Nanobody recognition of molybdenum cofactor biosynthesis protein D

A site that sets hydrophobic side chains beside polar loops and charged groups poses a double problem: a binder has to cover the apolar surface while providing partners for the polar atoms it takes out of water. The target here, molybdenum cofactor biosynthesis protein D from Synechococcales, presents such a site to a nanobody of 117 residues.

Target sequence: MLRVLLFASLRERAGWEERTLPLPSESPTARQVWEGLHLGPLLGISIAVNQQLVDADQRLKAGDELAFLPPFTGG

Starting nanobody: EVQLVESGGGLVQPGGSLTLSCAASGFTGVFLIWAWYRQAPGKKRELVAYIYDKNRKFYMKSVKGRFTISRDNAKNSVYLQMNSLRAEDTAVYYCAAMADDGDEYYWGQGTLVTVSS

This is the structural model for those sequences.
Amino acid sequence: MLRVLLFASLRERAGWEERTLPLPSESPTARQVWEGLHLGPLLGISIAVNQQLVDADQRLKAGDELAFLPPFTGG
Amino acid sequence: EVQLVESGGGLVQPGGSLTLSCAASGFTGVFLIWAWYRQAPGKKRELVAYIYDKNRKFYMKSVKGRFTISRDNAKNSVYLQMNSLRAEDTAVYYCAAMADDGDEYYWGQGTLVTVSS
């Protein structure tokens, strides 16, 4: 299970700010988890795993906390 | 008019410490999110630290364990405690604040941090 956090406009877009979700595969990337949320493109979004900023290719494991953080340069 | 003003930048030796501060004026609410970004010459601006509340803080890998972001809602301020500074931390540091879910956000003008012997 992953603890997924959404902030600011992402929270409003999804209708939630925090959920515990099953892993979509054995060792998914943050990009793959994002794609499964169906919230639009990942461009400009910062990603954190366990409070550390990471690339979209970061692999996840059960028990990870995954946060998606929109940029301050949106419109 | 909302304005964010950074302070606390300067010249410091490797291994030293600095505290950056950023205060907002002209805003009567509490900001949703604060962040610190930095930009070194010839490089892209990068997110250094991001704070929602005391339990929701996020750091770039190279600063985690050395930098601490904090906020004081009563003073409409954000802080960055920078310890164990390295030459690679040399940059202009910018504070940013978001008032609502992406429609109202503000940037400071930057404060220079130079880490050099």

All structures and outcomes below come from computational prediction, with no assay behind them. Numbering runs sequentially along each chain and follows no antibody scheme. Every substitution is made in the binder, and each round is compared with the baseline, the best design up to that point.

As for Lys57 to Thr with Tyr59 to Trp, the first round, the nanobody is predicted to bind about as well as before. In CDR2, Thr57 gains a backbone hydrogen bond to target Gln51, and Trp59 leans on that glutamine while keeping the main-chain bonds to target Gln51 and Leu53. Binder Asn55 loses its bond to Gln51, however, and binder Lys64 leaves target Gln52. Gains and losses may cancel, and neither substitution is kept.

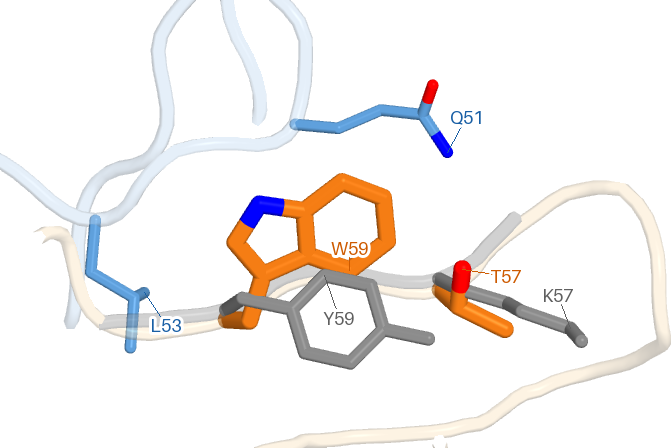
Tyr59 to Trp and Lys57 to Thr, with old side chains in gray, new ones in orange, and target Gln51 and Leu53 in blue. Throughout, dashed lines are the polar contacts of just the one model drawn; the text counts only contacts that most of the models share.

The binder bearing Phe58 to Val is expected to engage the target less tightly than the baseline does. This CDR2 ring spans target Phe7, Ala48, Gln51, Ala67 and Leu69. Valine gives up Phe7, Ala67 and Leu69 and meets target Gln52 and Leu53 instead, while binder Tyr50 shifts from target Phe72 to Phe7. In this setting the rearrangement apparently fails to repay the lost cover, and Phe58 stays.

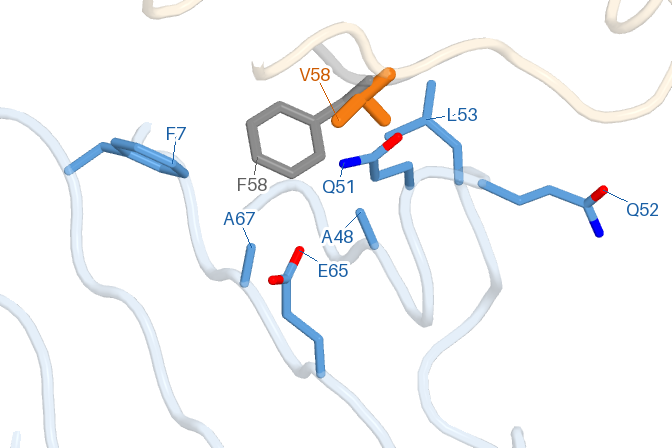
Phe58 to Val, with target Phe7, Ala48, Gln51, Gln52, Leu53 and Ala67.

For Tyr50 to Ile, also in CDR2, the prediction is weakened binding. Tyrosine bridges target Leu69 and Phe72, whereas isoleucine reaches only Leu69. Farther off, binder Asp101 loses its hold on target Ala8, Ser9 and Arg11, which suggests that the ring helps seat the whole nanobody. The tyrosine is retained.

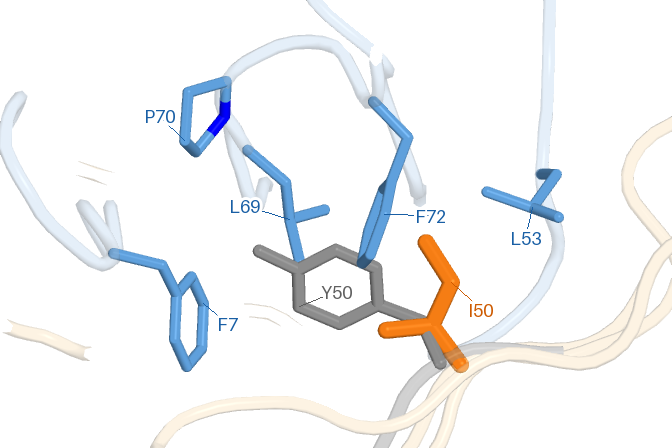
Tyr50 to Ile, near target Phe7, Leu69 and Phe72.

When Met98 to Phe and Asp101 to His are introduced into CDR3, modelled binding declines sharply. Phe98 keeps the contact with target Phe72 and adds target Ala8. His101 finds no stable partner, forfeiting the aspartate's salt bridge to target Arg11 and main-chain bond to target Ser9. That loss is a plausible cause, although the substitutions cannot be judged separately. Both are dropped.

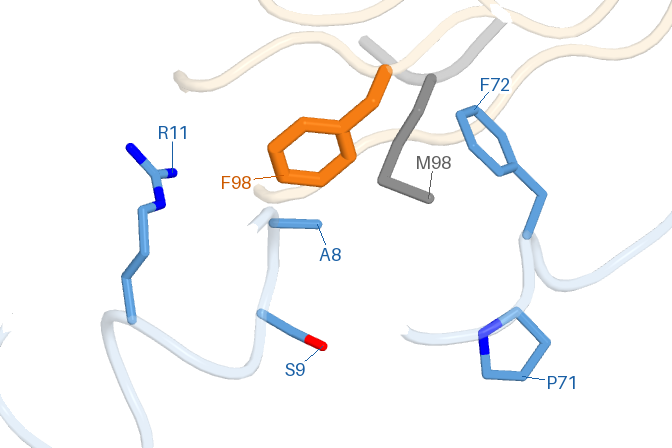
Met98 to Phe, with target Ala8, Ser9, Arg11 and Phe72.

As for Ile33 to Val, Asn55 to Arg, Lys57 to Thr and Tyr105 to Met together, the nanobody ends up with better predicted binding. Val33 in CDR1 still touches target Phe72, and Arg55 preserves the backbone bond to target Gln51, to which Thr57 adds hydrogen bonding. In CDR3, Met105 reaches target Phe72 as well as Thr73, and framework Trp107 gains a bond to the Thr73 backbone. No single change can claim the benefit, and all four enter the baseline.

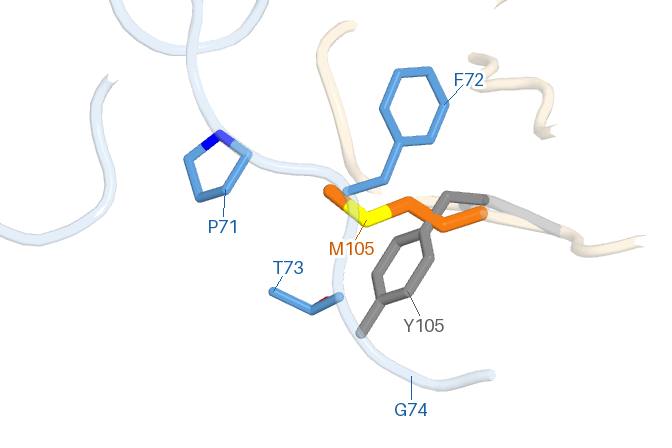
Tyr105 to Met, beside target Pro71, Phe72, Thr73 and Gly74.

The binder bearing the reversal Thr57 to Lys is computed to hold the target less tightly than this new baseline. Lysine only grazes target Gln51, so the missing hydrogen bonds probably account for the cost in this background. Thr57 stays.

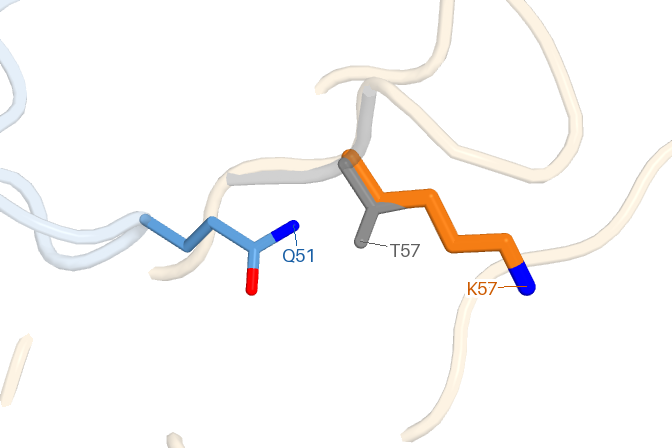
Thr57 to Lys, beside target Gln51.

For Tyr59 to Arg with Asp101 to Asn, the prediction is greatly weakened binding. Arg59 maintains the main-chain bonds to target Gln51 and Leu53, but Asn101 disengages from target Ala8, Ser9, Arg11 and Glu12. Asparagine has the shape of aspartate without its charge, which points to the salt bridge with Arg11, though removing the tyrosine may also matter. Neither is kept.

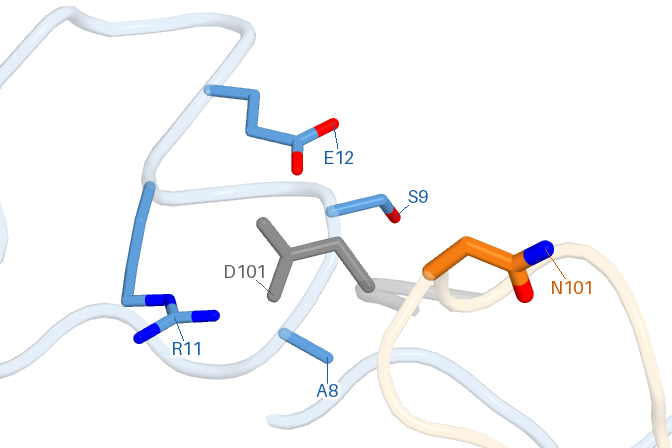
Asp101 to Asn, with target Ala8, Ser9, Arg11 and Glu12.

When Met105 to Ser is introduced, predicted binding improves. The small polar side chain still meets target Phe72 and Thr73, and the residue now hydrogen bonds to the Thr73 backbone. CDR3 also rearranges: binder Asp100 takes over from Asp101 in the salt bridge to target Arg11, and binder Asp103 bonds to the backbone of target Ser9. Both effects may contribute, and Ser105 joins the baseline.

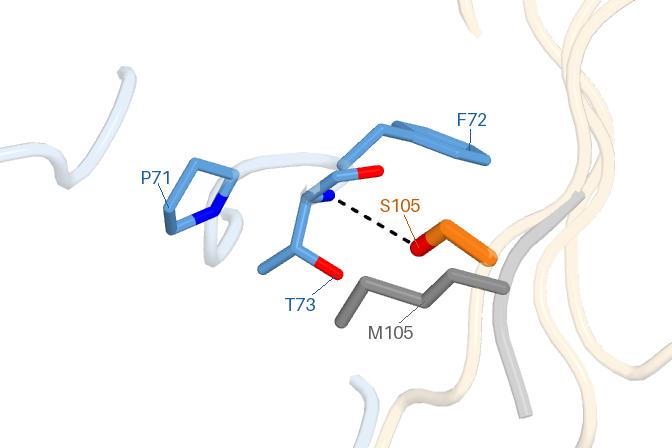
Met105 to Ser, beside target Pro71, Phe72 and Thr73.

As for Tyr50 to Phe, Arg56 to Trp, Phe58 to Trp and Met98 to Trp, the nanobody is predicted to bind far worse. The original residues cover the hydrophobic surface around target Phe7, Leu69 and Phe72. The variant cannot be placed reliably on the target, so crowding by three indole rings remains a conjecture. The set is discarded.

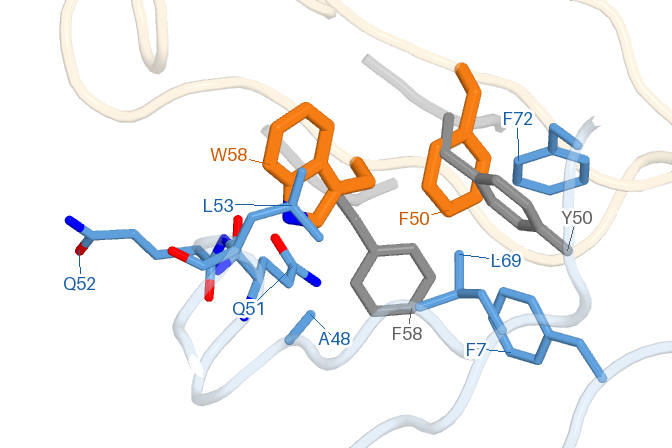
Phe58 to Trp and Tyr50 to Phe, with target Phe7, Ala48, Leu53, Leu69 and Phe72.

The binder bearing Phe58 to Met is expected to engage the target about as tightly as the baseline does. Methionine retains target Phe7, Ala48 and Gln51 and exchanges Ala67 and Leu69 for Leu53. A flexible apolar chain thus seems able to stand in for the ring, but it brings no advantage and is not adopted.

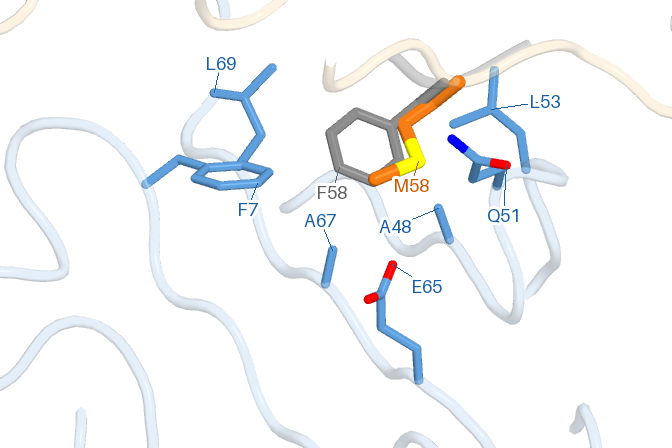
Phe58 to Met, with target Phe7, Ala48, Gln51, Leu53, Ala67 and Leu69.

For Tyr52 to Trp with Arg55 to Ile, both in CDR2, computed binding is much weaker. Trp52 extends beyond target Phe7 to Ala8 and Arg11, while Ile55 loses the backbone bond to target Gln51. Either the added bulk or the loss of a polar residue could be responsible, and wider contact evidently guarantees nothing. The baseline stands.

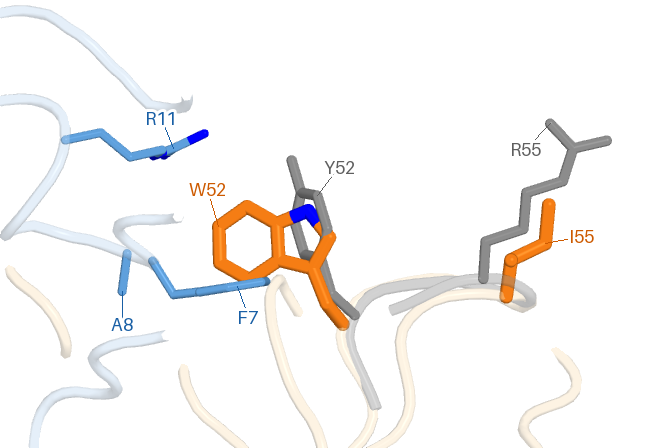
Tyr52 to Trp and Arg55 to Ile, with target Phe7, Ala8 and Arg11.

When Val33 to Ile restores the starting residue, modelled binding declines. Both side chains touch target Phe72, so the contacts do not explain the difference, though the extra carbon may fit less comfortably. Val33 stays.

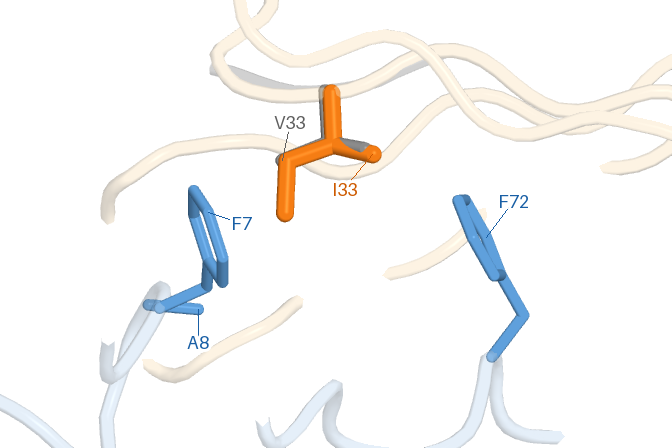
Val33 to Ile, near target Phe7, Ala8 and Phe72.

As for Thr57 to Lys combined with Phe58 to Val, the nanobody ends up binding better in the prediction. Lys57 gives up the backbone bond to target Gln51. Val58 keeps target Ala48 and Gln51, adds Leu53 and releases Phe7, Ala67 and Leu69, while binder Arg56 comes near the like charge of target Arg3. These contacts offer no clear reason for a gain. Each substitution is unfavorable alone in an earlier baseline, so their effects seem to depend on each other or on the surrounding sequence. Both are carried forward.

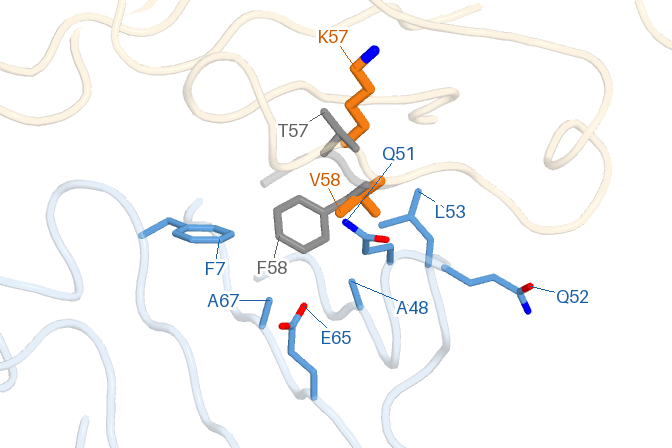
Phe58 to Val and Thr57 to Lys, with target Phe7, Ala48, Gln51 and Leu53.

The binder bearing Tyr59 to Gly and Met98 to Asp is predicted to engage the target far less tightly. Gly59 keeps the main-chain bonds to target Gln51 and Leu53, and Asp98 still lies against target Phe72. Placing a carboxylate against an apolar ring probably costs hydration, and glycine may loosen the backbone, but their shares are unknown. Neither is retained.

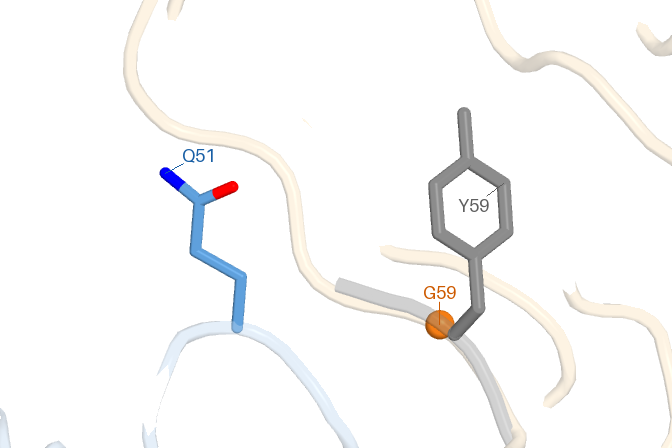
Tyr59 to Gly, beside target Gln51.

For Trp34 to Lys in CDR1, the prediction is weakened binding. The tryptophan only brushes target Phe72, and lysine makes no lasting contact, yet binder Asp103 loses its hydrogen bonds to target Ser9. Trp34 may therefore support the binding loops from within, and it remains in place.

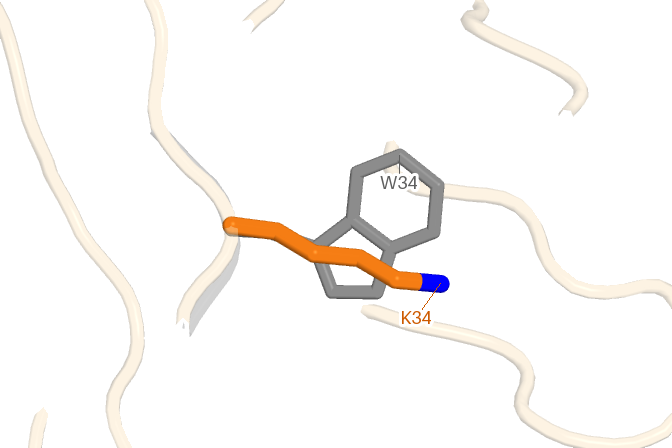
Trp34 to Lys, with no target residue near enough to be drawn.

When Tyr59 to Leu and Ser105 to His are introduced, computed binding falls steeply. Leu59 preserves the main-chain bonds, and His105 keeps the serine's contacts and adds a hydrogen bond to target Thr73. However, binder Asp100 loses its salt bridge to target Arg11, and binder Asp103 its bonds to target Ser9. Histidine may displace CDR3, though the missing tyrosine could contribute. Both substitutions are dropped.

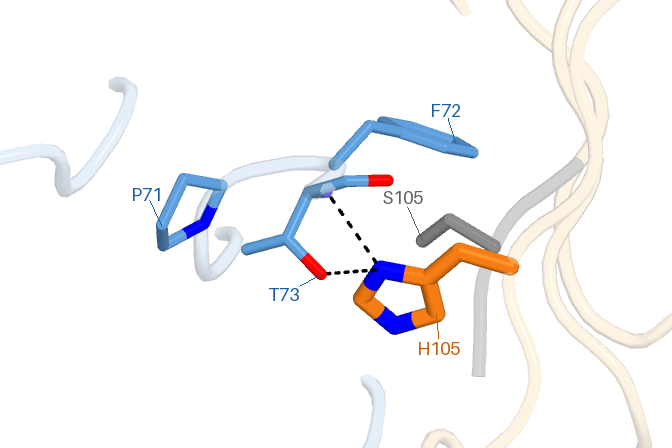
Ser105 to His, beside target Pro71, Phe72 and Thr73.

The best design overall is that of the thirteenth round. It differs from the start by Ile33 to Val, Asn55 to Arg, Phe58 to Val and Tyr105 to Ser, and it is predicted to bind far better, with a confidently modelled interface.

Final nanobody: EVQLVESGGGLVQPGGSLTLSCAASGFTGVFLVWAWYRQAPGKKRELVAYIYDKRRKVYMKSVKGRFTISRDNAKNSVYLQMNSLRAEDTAVYYCAAMADDGDESYWGQGTLVTVSS

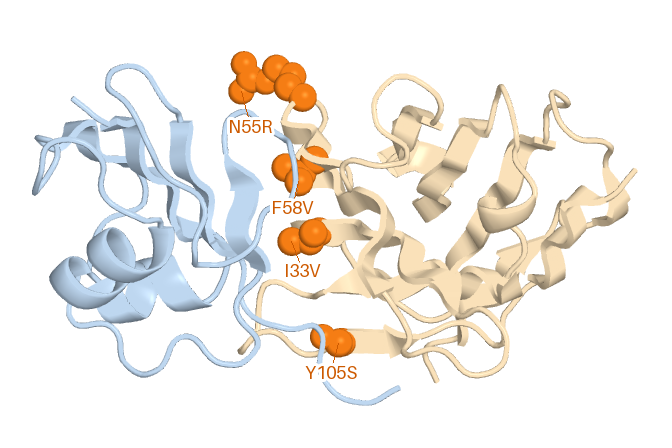
The whole final complex, with the target pale blue, the binder pale orange and side chains that differ from the start as orange spheres.

The predictions favor a binder that surrounds target Phe72 with apolar and aromatic groups, here Val33, Ala35, Tyr37, Ala96, Met98 and Trp107, with valine preferred to isoleucine at 33. Binder Tyr50 and Tyr52 cover target Phe7, and tyrosine outperforms isoleucine at 50. The backbone of binder Tyr59 pairs with target Gln51 and Leu53, beside an apolar residue at 58 whose best size depends on context and is best judged together with position 57. In CDR3, the predictions prefer a small hydrogen-bonding residue at 105 against target Thr73, and aspartates able to reach target Arg11 and Ser9, finally those at 100 and 103.

They disfavor crowding the interface with tryptophans, placing lysine at binder position 34, and changes that detach CDR3 from target Ser9 and Arg11. Aspartate at binder position 98, isoleucine at 55 and nonaromatic residues at 59 also deserve caution, although each is seen only in combination with another substitution.